The target is the bacterial endoribonuclease YbeY.

Target sequence: MLSISVVNLNLNLDKKINILYEKIKEKRELDGKEVNGDISIIFVDKDHMNKLNLEYRNHDKPTDVLTFVLNKDTFEGEIYICTSACNEEDLEKWTLNRVIHGFLHMDDCHHSTEEETVINEKRHNALFREIS

Starting minibinder: DNVLYAKSTVTDVPVLPDTLIRVRQREFEGIVRYRWSLRRRDGSRLPGWLVFRTEAEALADGRAILALIRENGLAFSQVRLTQ

Predicted starting complex, target first:
Amino acid sequence: MLSISVVNLNLNLDKKINILYEKIKEKRELDGKEVNGDISIIFVDKDHMNKLNLEYRNHDKPTDVLTFVLNKDTFEGEIYICTSACNEEDLEKWTLNRVIHGFLHMDDCHHSTEEETVINEKRHNALFREIS
Amino acid sequence: DNVLYAKSTVTDVPVLPDTLIRVRQREFEGIVRYRWSLRRRDGSRLPGWLVFRTEAEALADGRAILALIRENGLAFSQVRLTQ
Repeated sequence: MLSISVVNLNLNLDKKINILYEKIKEKRELDGKEVNGDISIIFVDKDHMNKLNLEYRNHDKPTDVLTFVLNKDTFEGEIYICTSACNEEDLEKWTLNRVIHGFLHMDDCHHSTEEETVINEKRHNALFREIS
Repeated sequence: DNVLYAKSTVTDVPVLPDTLIRVRQREFEGIVRYRWSLRRRDGSRLPGWLVFRTEAEALADGRAILALIRENGLAFSQVRLTQ
């Protein structure tokens, strides 16, 4: 189940993020994987992201995204996104790419080998095309 | 990197005949935090946006938000969350 918190944003990304979620969920079902996990996408300001990044990664600065994989077997996690950290012109594209990245990590995608990295890049690009 | 592999458990607390508060515990390297969500029998859901250090604090915040929703006669879909 997907939950999205919208905090201090002028962007309406809910529909696109839900499409991405449903596409990955559909593939997991076809692969016989569990799909009952909860995913939360949480938009935070720079101060909140700084606190998270310091607490969990010991970096005293904000970052663009922080993903907690809670249970990869059930497609479950939390994605914290700081849109005010964006340094690109297309804020929507920037945001959606970080959501896809987080979703793929929850879908038990690994980047341990060159082969795995190429597969994950292809999945990422295909998912982005679905909502472009 | 910016991906953390954590552990999670949930506690569901019925608060009305048609509504429960789910409190999720997240643990990473000894750091434990709690978040709530509201869930109704009709399938509607409202995610909490704050993170708490205790289950009791998360549950109390969820009860307070539910009380405001009820006081104002709102559906969960009508709630817009700001900081």

Every structure and binding effect described here comes from computation rather than measurement.

Problem: The binder's first-strand Leu4 rests against target Tyr56 and Phe68, and its fourth-strand Arg39 forms a salt bridge with target Asp38. What do L4Q and R39Y do?

Solution: The candidate underperforms in silico, so the starting design remains the baseline. Gln4 keeps its backbone hydrogen bonds but leaves Tyr56, while Tyr39 offers Asp38 only a neutral hydrogen bond. Either loss could be responsible.

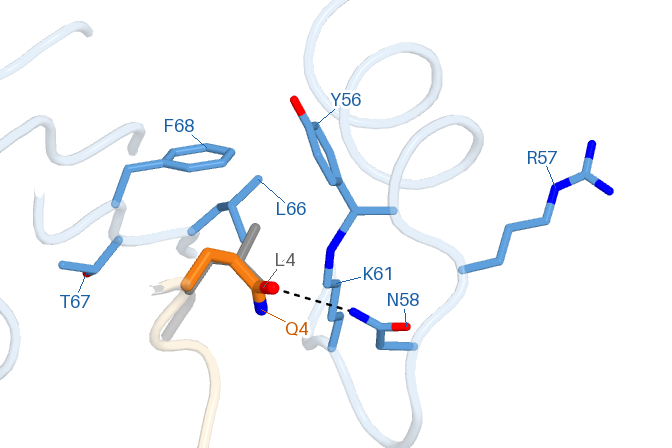
L4Q is shown with the old side chain gray, the new one orange and target residues, including Tyr56 and Phe68, blue. These views use one predicted model apiece and draw its polar contacts as dashes; the description keeps to bonds found in a majority of the models.

Problem: In the binder's fifth strand, Ser44 has no lasting partner and Pro47 touches target Ser3. How do S44A and P47A fare?

Solution: Computed binding goes up, and both mutations enter the baseline. Their contacts are unchanged and do not explain the gain, though alanine has a backbone NH that proline lacks and may suit a strand better.

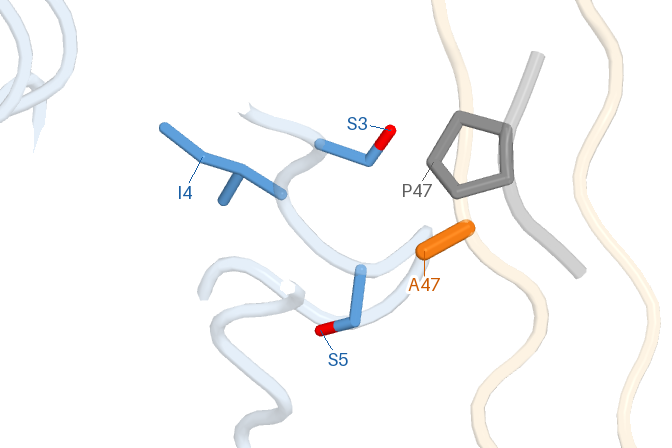
P47A lies beside target Ser3, Ile4 and Ser5.

Problem: The binder's third-strand Arg26 hydrogen-bonds to target Tyr56 and Tyr80, lies against Phe68 and Leu70, and pairs with Glu78. Its fourth-strand Ile31 touches target Glu55 and Tyr56. What follows from R26G and I31F?

Solution: The pair is predicted to destabilize the complex greatly and is dropped. Phe31 keeps isoleucine's partners, but Gly26 loses the entire arginine network, the likelier cause.

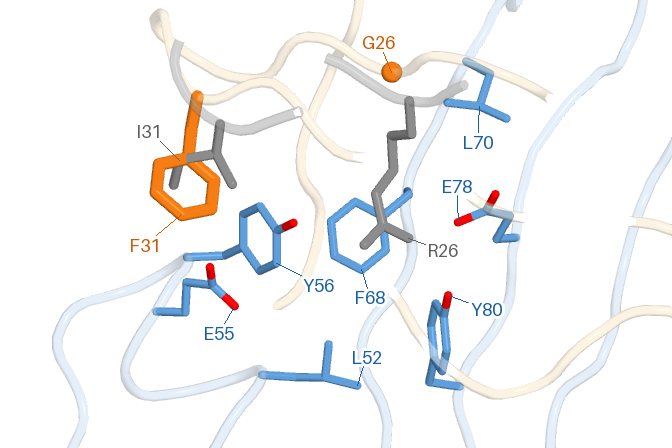
R26G and I31F face target Glu55, Tyr56, Glu78 and Tyr80.

Problem: Binder Leu4 sits among target Tyr56, Leu66 and Phe68, while fifth-strand Leu46 grazes target Ile4 and Val6. What happens with L4Q and L46F?

Solution: Computed binding goes down sharply, and the baseline stands. Gln4 again loses Tyr56, and Phe46 finds no stable partner. A polar amide probably suits the aromatic patch poorly, although Phe46 may add to the cost.

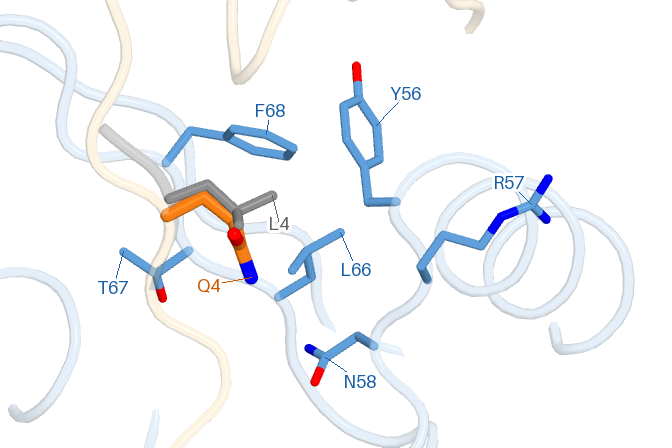
L4Q appears among target Tyr56, Leu66 and Phe68.

Problem: The binder's first-strand Val3 touches target His105, and its Ile31 meets target Glu55 and Tyr56. How does a candidate with V3Q and I31Y compare?

Solution: It underperforms in silico and is set aside. Gln3 adds a hydrogen bond to His105, but Tyr31 leaves Tyr56 and binder Asn2 loses its bond to the backbone of target Val65. The losses seem to outweigh the addition.

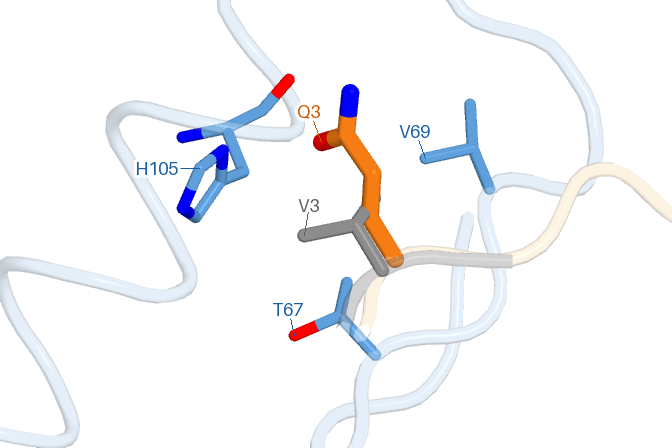
V3Q sits near target Thr67, Val69 and His105.

Problem: The binder's fifth-strand Arg45 lies along target Met1 and Ser3, and its loop residue Trp49 meets target Val7. What comes of R45Q and W49P?

Solution: Computed binding holds about level, and neither is adopted. Gln45 retains Met1, while Pro49 only skims target Ser5, Ile42 and His48. The contacts given up may contribute little in this baseline.

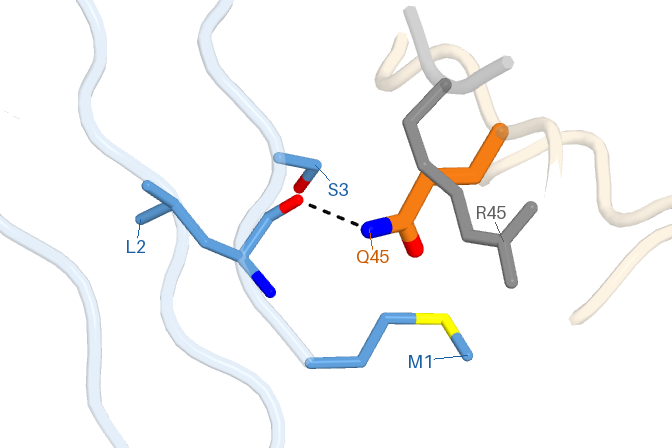
R45Q is drawn with target Met1, Leu2 and Ser3.

Problem: Binder Leu4 contacts target Tyr56, Leu66 and Phe68, whereas the binder's loop residue Gly48 has no regular partner. What about L4N with G48L?

Solution: These mutations are expected to hurt badly and are discarded. Asn4 preserves backbone pairing and adds a hydrogen bond to target Thr67, yet loses Tyr56 and Leu66. Leu48 merely brushes target Val7. Position 4 appears to need hydrophobic bulk, though it is never changed alone.

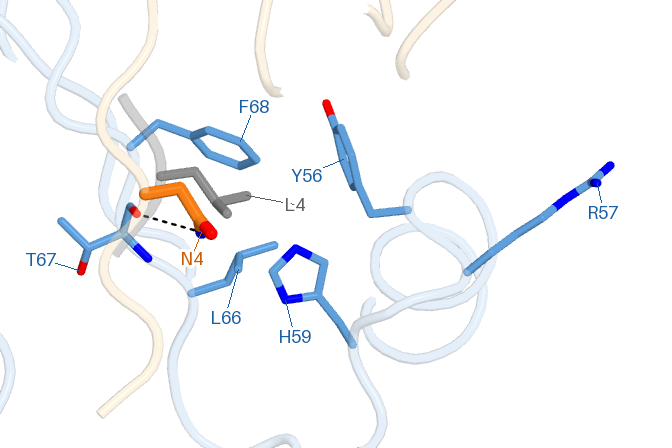
L4N is surrounded by target Tyr56, Leu66, Thr67 and Phe68.

Problem: Binder Arg45 touches target Met1 and Ser3, and its neighbor Leu46 just reaches target Ile4 and Val6. What is the effect of R45L and L46M?

Solution: The candidate roughly matches the baseline in silico and does not replace it. Leu45 keeps both partners, and Met46 makes no persistent contact. A positive charge at position 45 therefore looks dispensable.

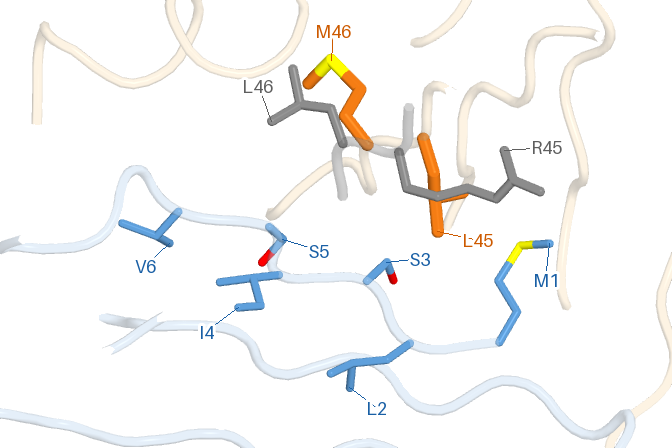
R45L and L46M run alongside target Met1 through Val6.

Problem: The binder's third-strand Phe28 leans on target Tyr56, and its loop residue Val79 on target Val6. Where do F28Y and V79I lead?

Solution: Together they are predicted to stabilize the complex, and both join the baseline. Each keeps its partner, while binder Arg35 gains packing against target Glu78 and binder Trp49 against target Ser5. The slightly larger side chains may improve the fit, but neither can be credited alone.

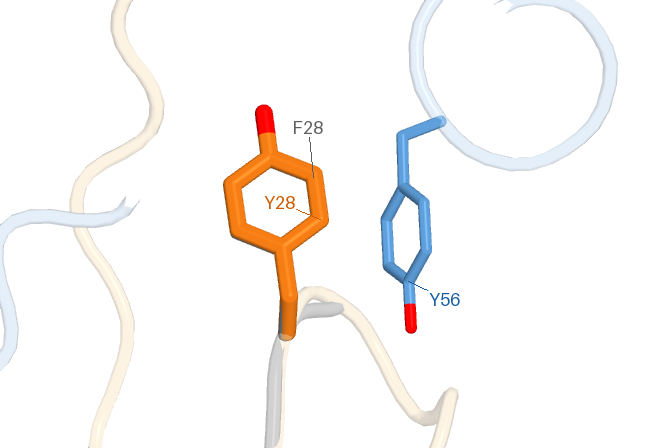
F28Y is shown against target Tyr56.

Problem: In the binder's loops, Trp49 now covers target Ser5 and Val7, and terminal Gln83 has no consistent contact. How do W49Y and Q83L perform?

Solution: Computed binding goes down, leaving the baseline in place. Tyr49 shifts to target Val44 and His48, hydrogen-bonding to the latter, and Leu83 grazes target Val6 and Asn8. The new contacts may not replace tryptophan's broad surface.

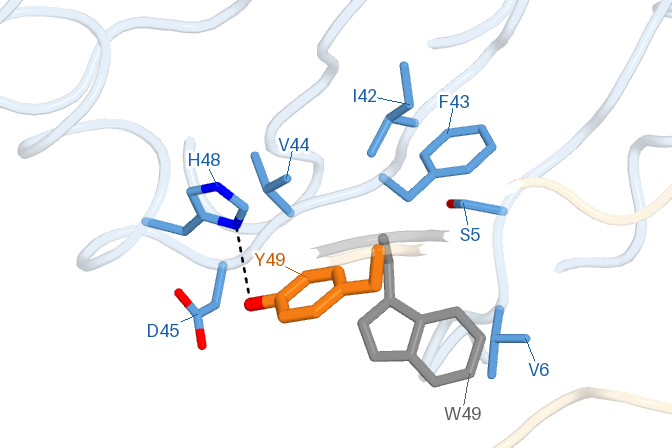
W49Y appears with target Ser5, Val44 and His48.

Problem: Binder Ala47 now lies along target Ser3, Ile4 and Ser5, sharing a backbone hydrogen bond with Ile4. Binder Trp49 touches target Ser5 and Val7. What do A47P and W49P bring?

Solution: They are expected to hurt and are not kept. Pro47 retains its neighbors but loses the hydrogen bond, as expected without a backbone NH, and Pro49 only brushes target Ile42. Both changes plausibly loosen this edge.

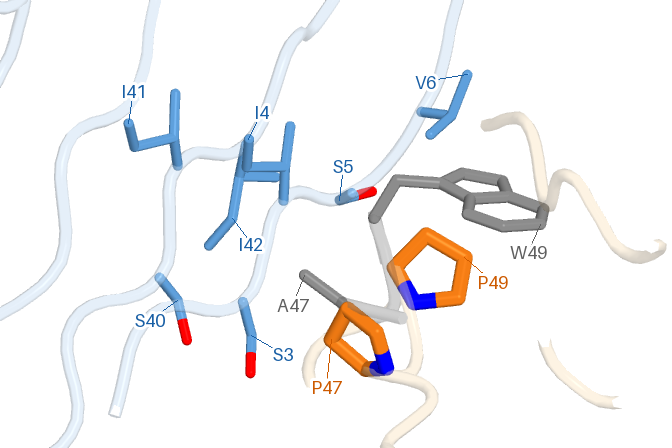
A47P and W49P lie near target Ser3, Ile4, Ser5 and Ile42.

Problem: Binder Ala47 bonds to the backbone of target Ile4, while Leu68, in the binder's helix, has no lasting target partner. What if A47P accompanies L68E?

Solution: This candidate underperforms by a wide margin in silico and is rejected. The Ile4 bond disappears again, as does a salt bridge from binder Arg80 to target Asp14. Glu68 gains no contact, and its charge might disturb the binder's own fold.

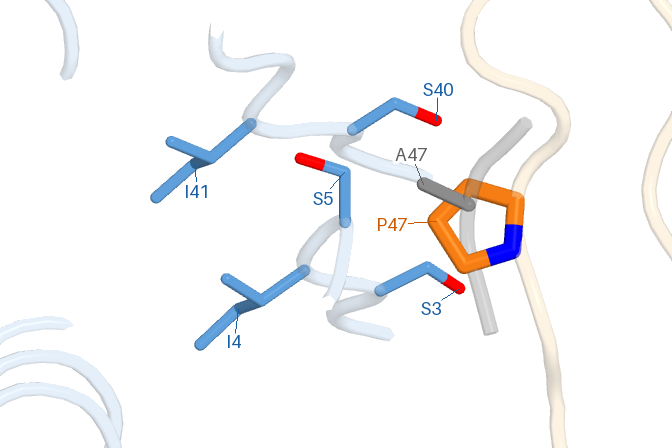
A47P is drawn beside target Ser3, Ile4 and Ser5.

Problem: The binder's own Glu55, also helical, makes no sustained target contact. What results from E55R together with A47P, opposite target Ile4?

Solution: Computed binding goes down steeply, so the baseline is unchanged. Pro47 again forfeits the backbone bond, and binder Arg45, Leu46 and Trp49 each lose some nearby packing. Arg55 finds no partner, so contacts leave its role unexplained.

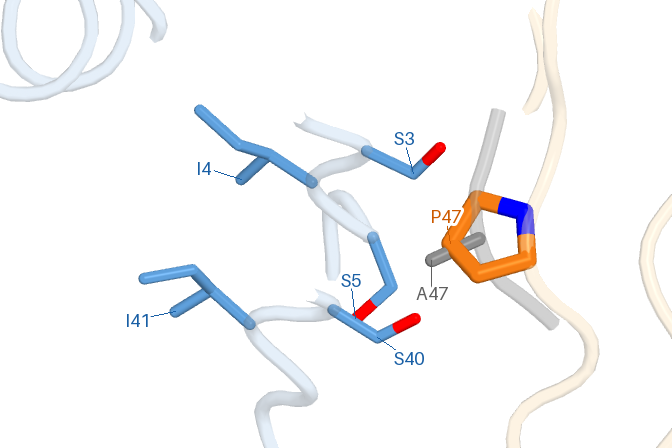
A47P is seen with target Ile4, Ser40 and Ile41.

Problem: The binder's loop residue Leu50 lightly touches target His48, and its Glu55 stays off the interface. How does L50G combine with E55R?

Solution: The combination is predicted to destabilize the complex and is passed over. Neither new residue engages the target. Binder Arg35 trades its hydrogen bond with target Ser40 for one with Tyr80, and binder Trp49 leaves target Ser5. Glycine may loosen the loop, though Arg55 could also matter.

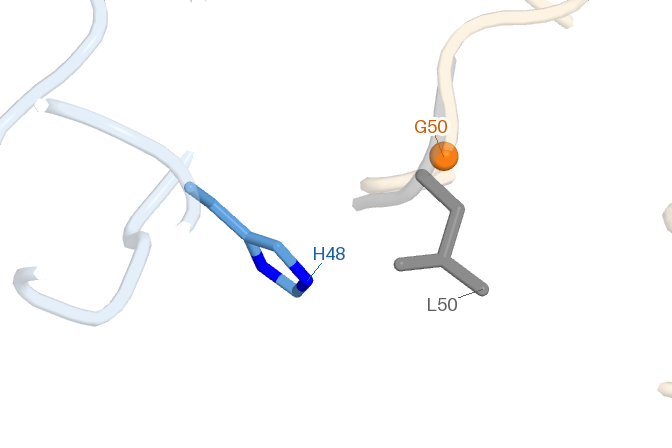
L50G is shown near target His48.

Problem: The binder's third-strand Arg24 forms salt bridges with target Asp38 and Glu76 and touches Leu70. Its Ala47 pairs with target Ile4. What do R24N and A47V change?

Solution: The candidate underperforms in silico, and neither mutation is retained. Short, neutral Asn24 loses the salt bridges. Val47 loses the backbone bond despite having an NH, perhaps because its branched side chain crowds the pairing. Either could account for the decline.

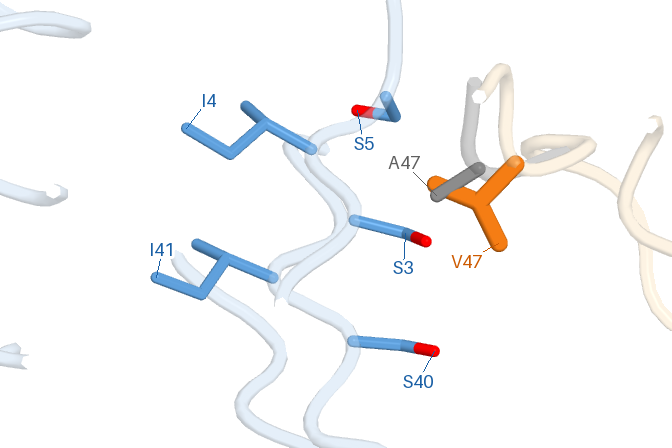
A47V faces target Ser3, Ile4 and Ser5.

Problem: Binder Arg26 links target Tyr56, Phe68, Leu70, Glu78 and Tyr80, while the binder's loop residue Phe76 skims target Val6. How do R26S and F76R turn out?

Solution: They are expected to hurt severely, and the baseline stays. Arg76 gains a salt bridge with target Asp14, but Ser26 manages only a faint contact with Leu70. As with glycine, a small residue seems unable to replace arginine's reach and charge.

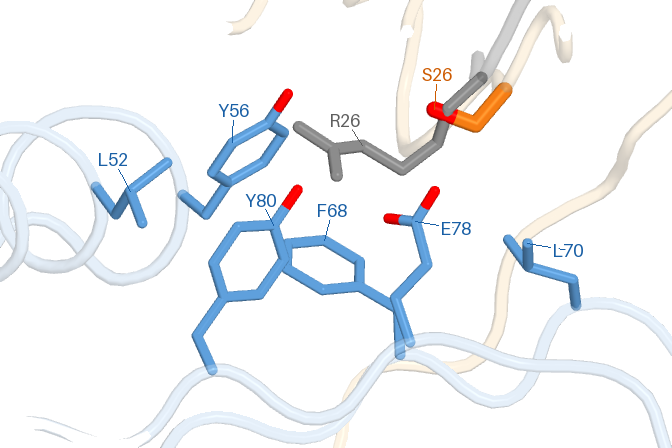
R26S sits among target Tyr56, Phe68, Leu70, Glu78 and Tyr80.

Problem: Near the binder's C-terminus, loop residues Phe76 and Leu81 respectively graze target Val6 and rest on target Val7. What happens with F76L and L81Y?

Solution: Computed binding is essentially unchanged, and the baseline is kept. Neither replacement holds a contact, suggesting that these peripheral interactions matter little.

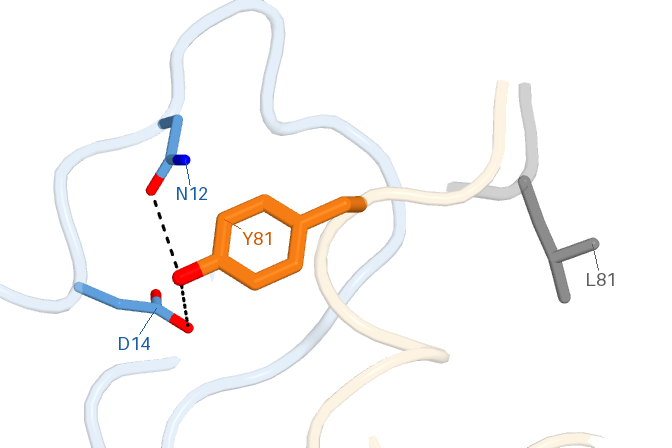
L81Y appears near target Asn12 and Asp14, with the old binder overlaid on the new pose.

The best design carries S44A, P47A, F28Y and V79I. It far outperforms the start in silico, and its interface is predicted with confidence.

Final sequence: DNVLYAKSTVTDVPVLPDTLIRVRQREYEGIVRYRWSLRRRDGARLAGWLVFRTEAEALADGRAILALIRENGLAFSQIRLTQ

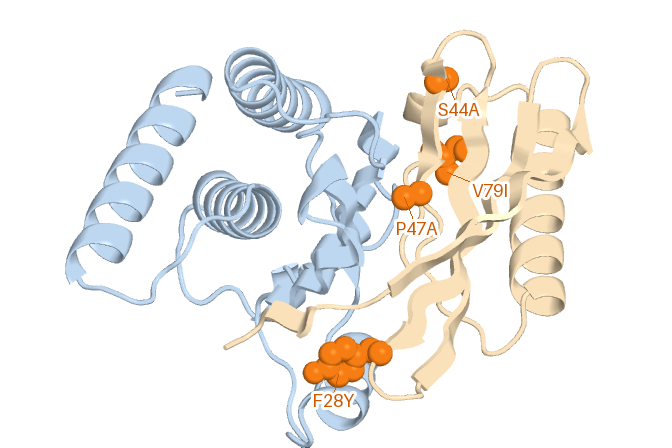
The final complex shows the target in pale blue, the binder in pale orange and the side chains that differ from the start as orange spheres.

The predictions favor a binder that pairs its backbone with YbeY in two places. Binder residues 2, 4 and 6 bond to target Thr67 and Val69, with hydrophobic Leu4 against target Tyr56, Leu66 and Phe68. Small Ala47 on the binder pairs with target Ile4.

Long, positive side chains suit the acidic surface between these sites. Binder Arg26 has the strongest support, and its fellow arginines 22, 24, 35 and 39 help cover target Asp38, Glu76 and Glu78. The favored design also sets aromatic Tyr28 and hydrophobic Ile31 against target Tyr56, and bulky Trp49 and Ile79 along target Ser5 to Val7. Binder positions 45 and 81 look more tolerant.

Because mutations come in pairs, individual effects remain inferences. Still, the predictions argue against polar amides at binder position 4, short side chains at 24 or 26, and proline or valine at 47, and they suggest caution with charge changes in the binder's helix.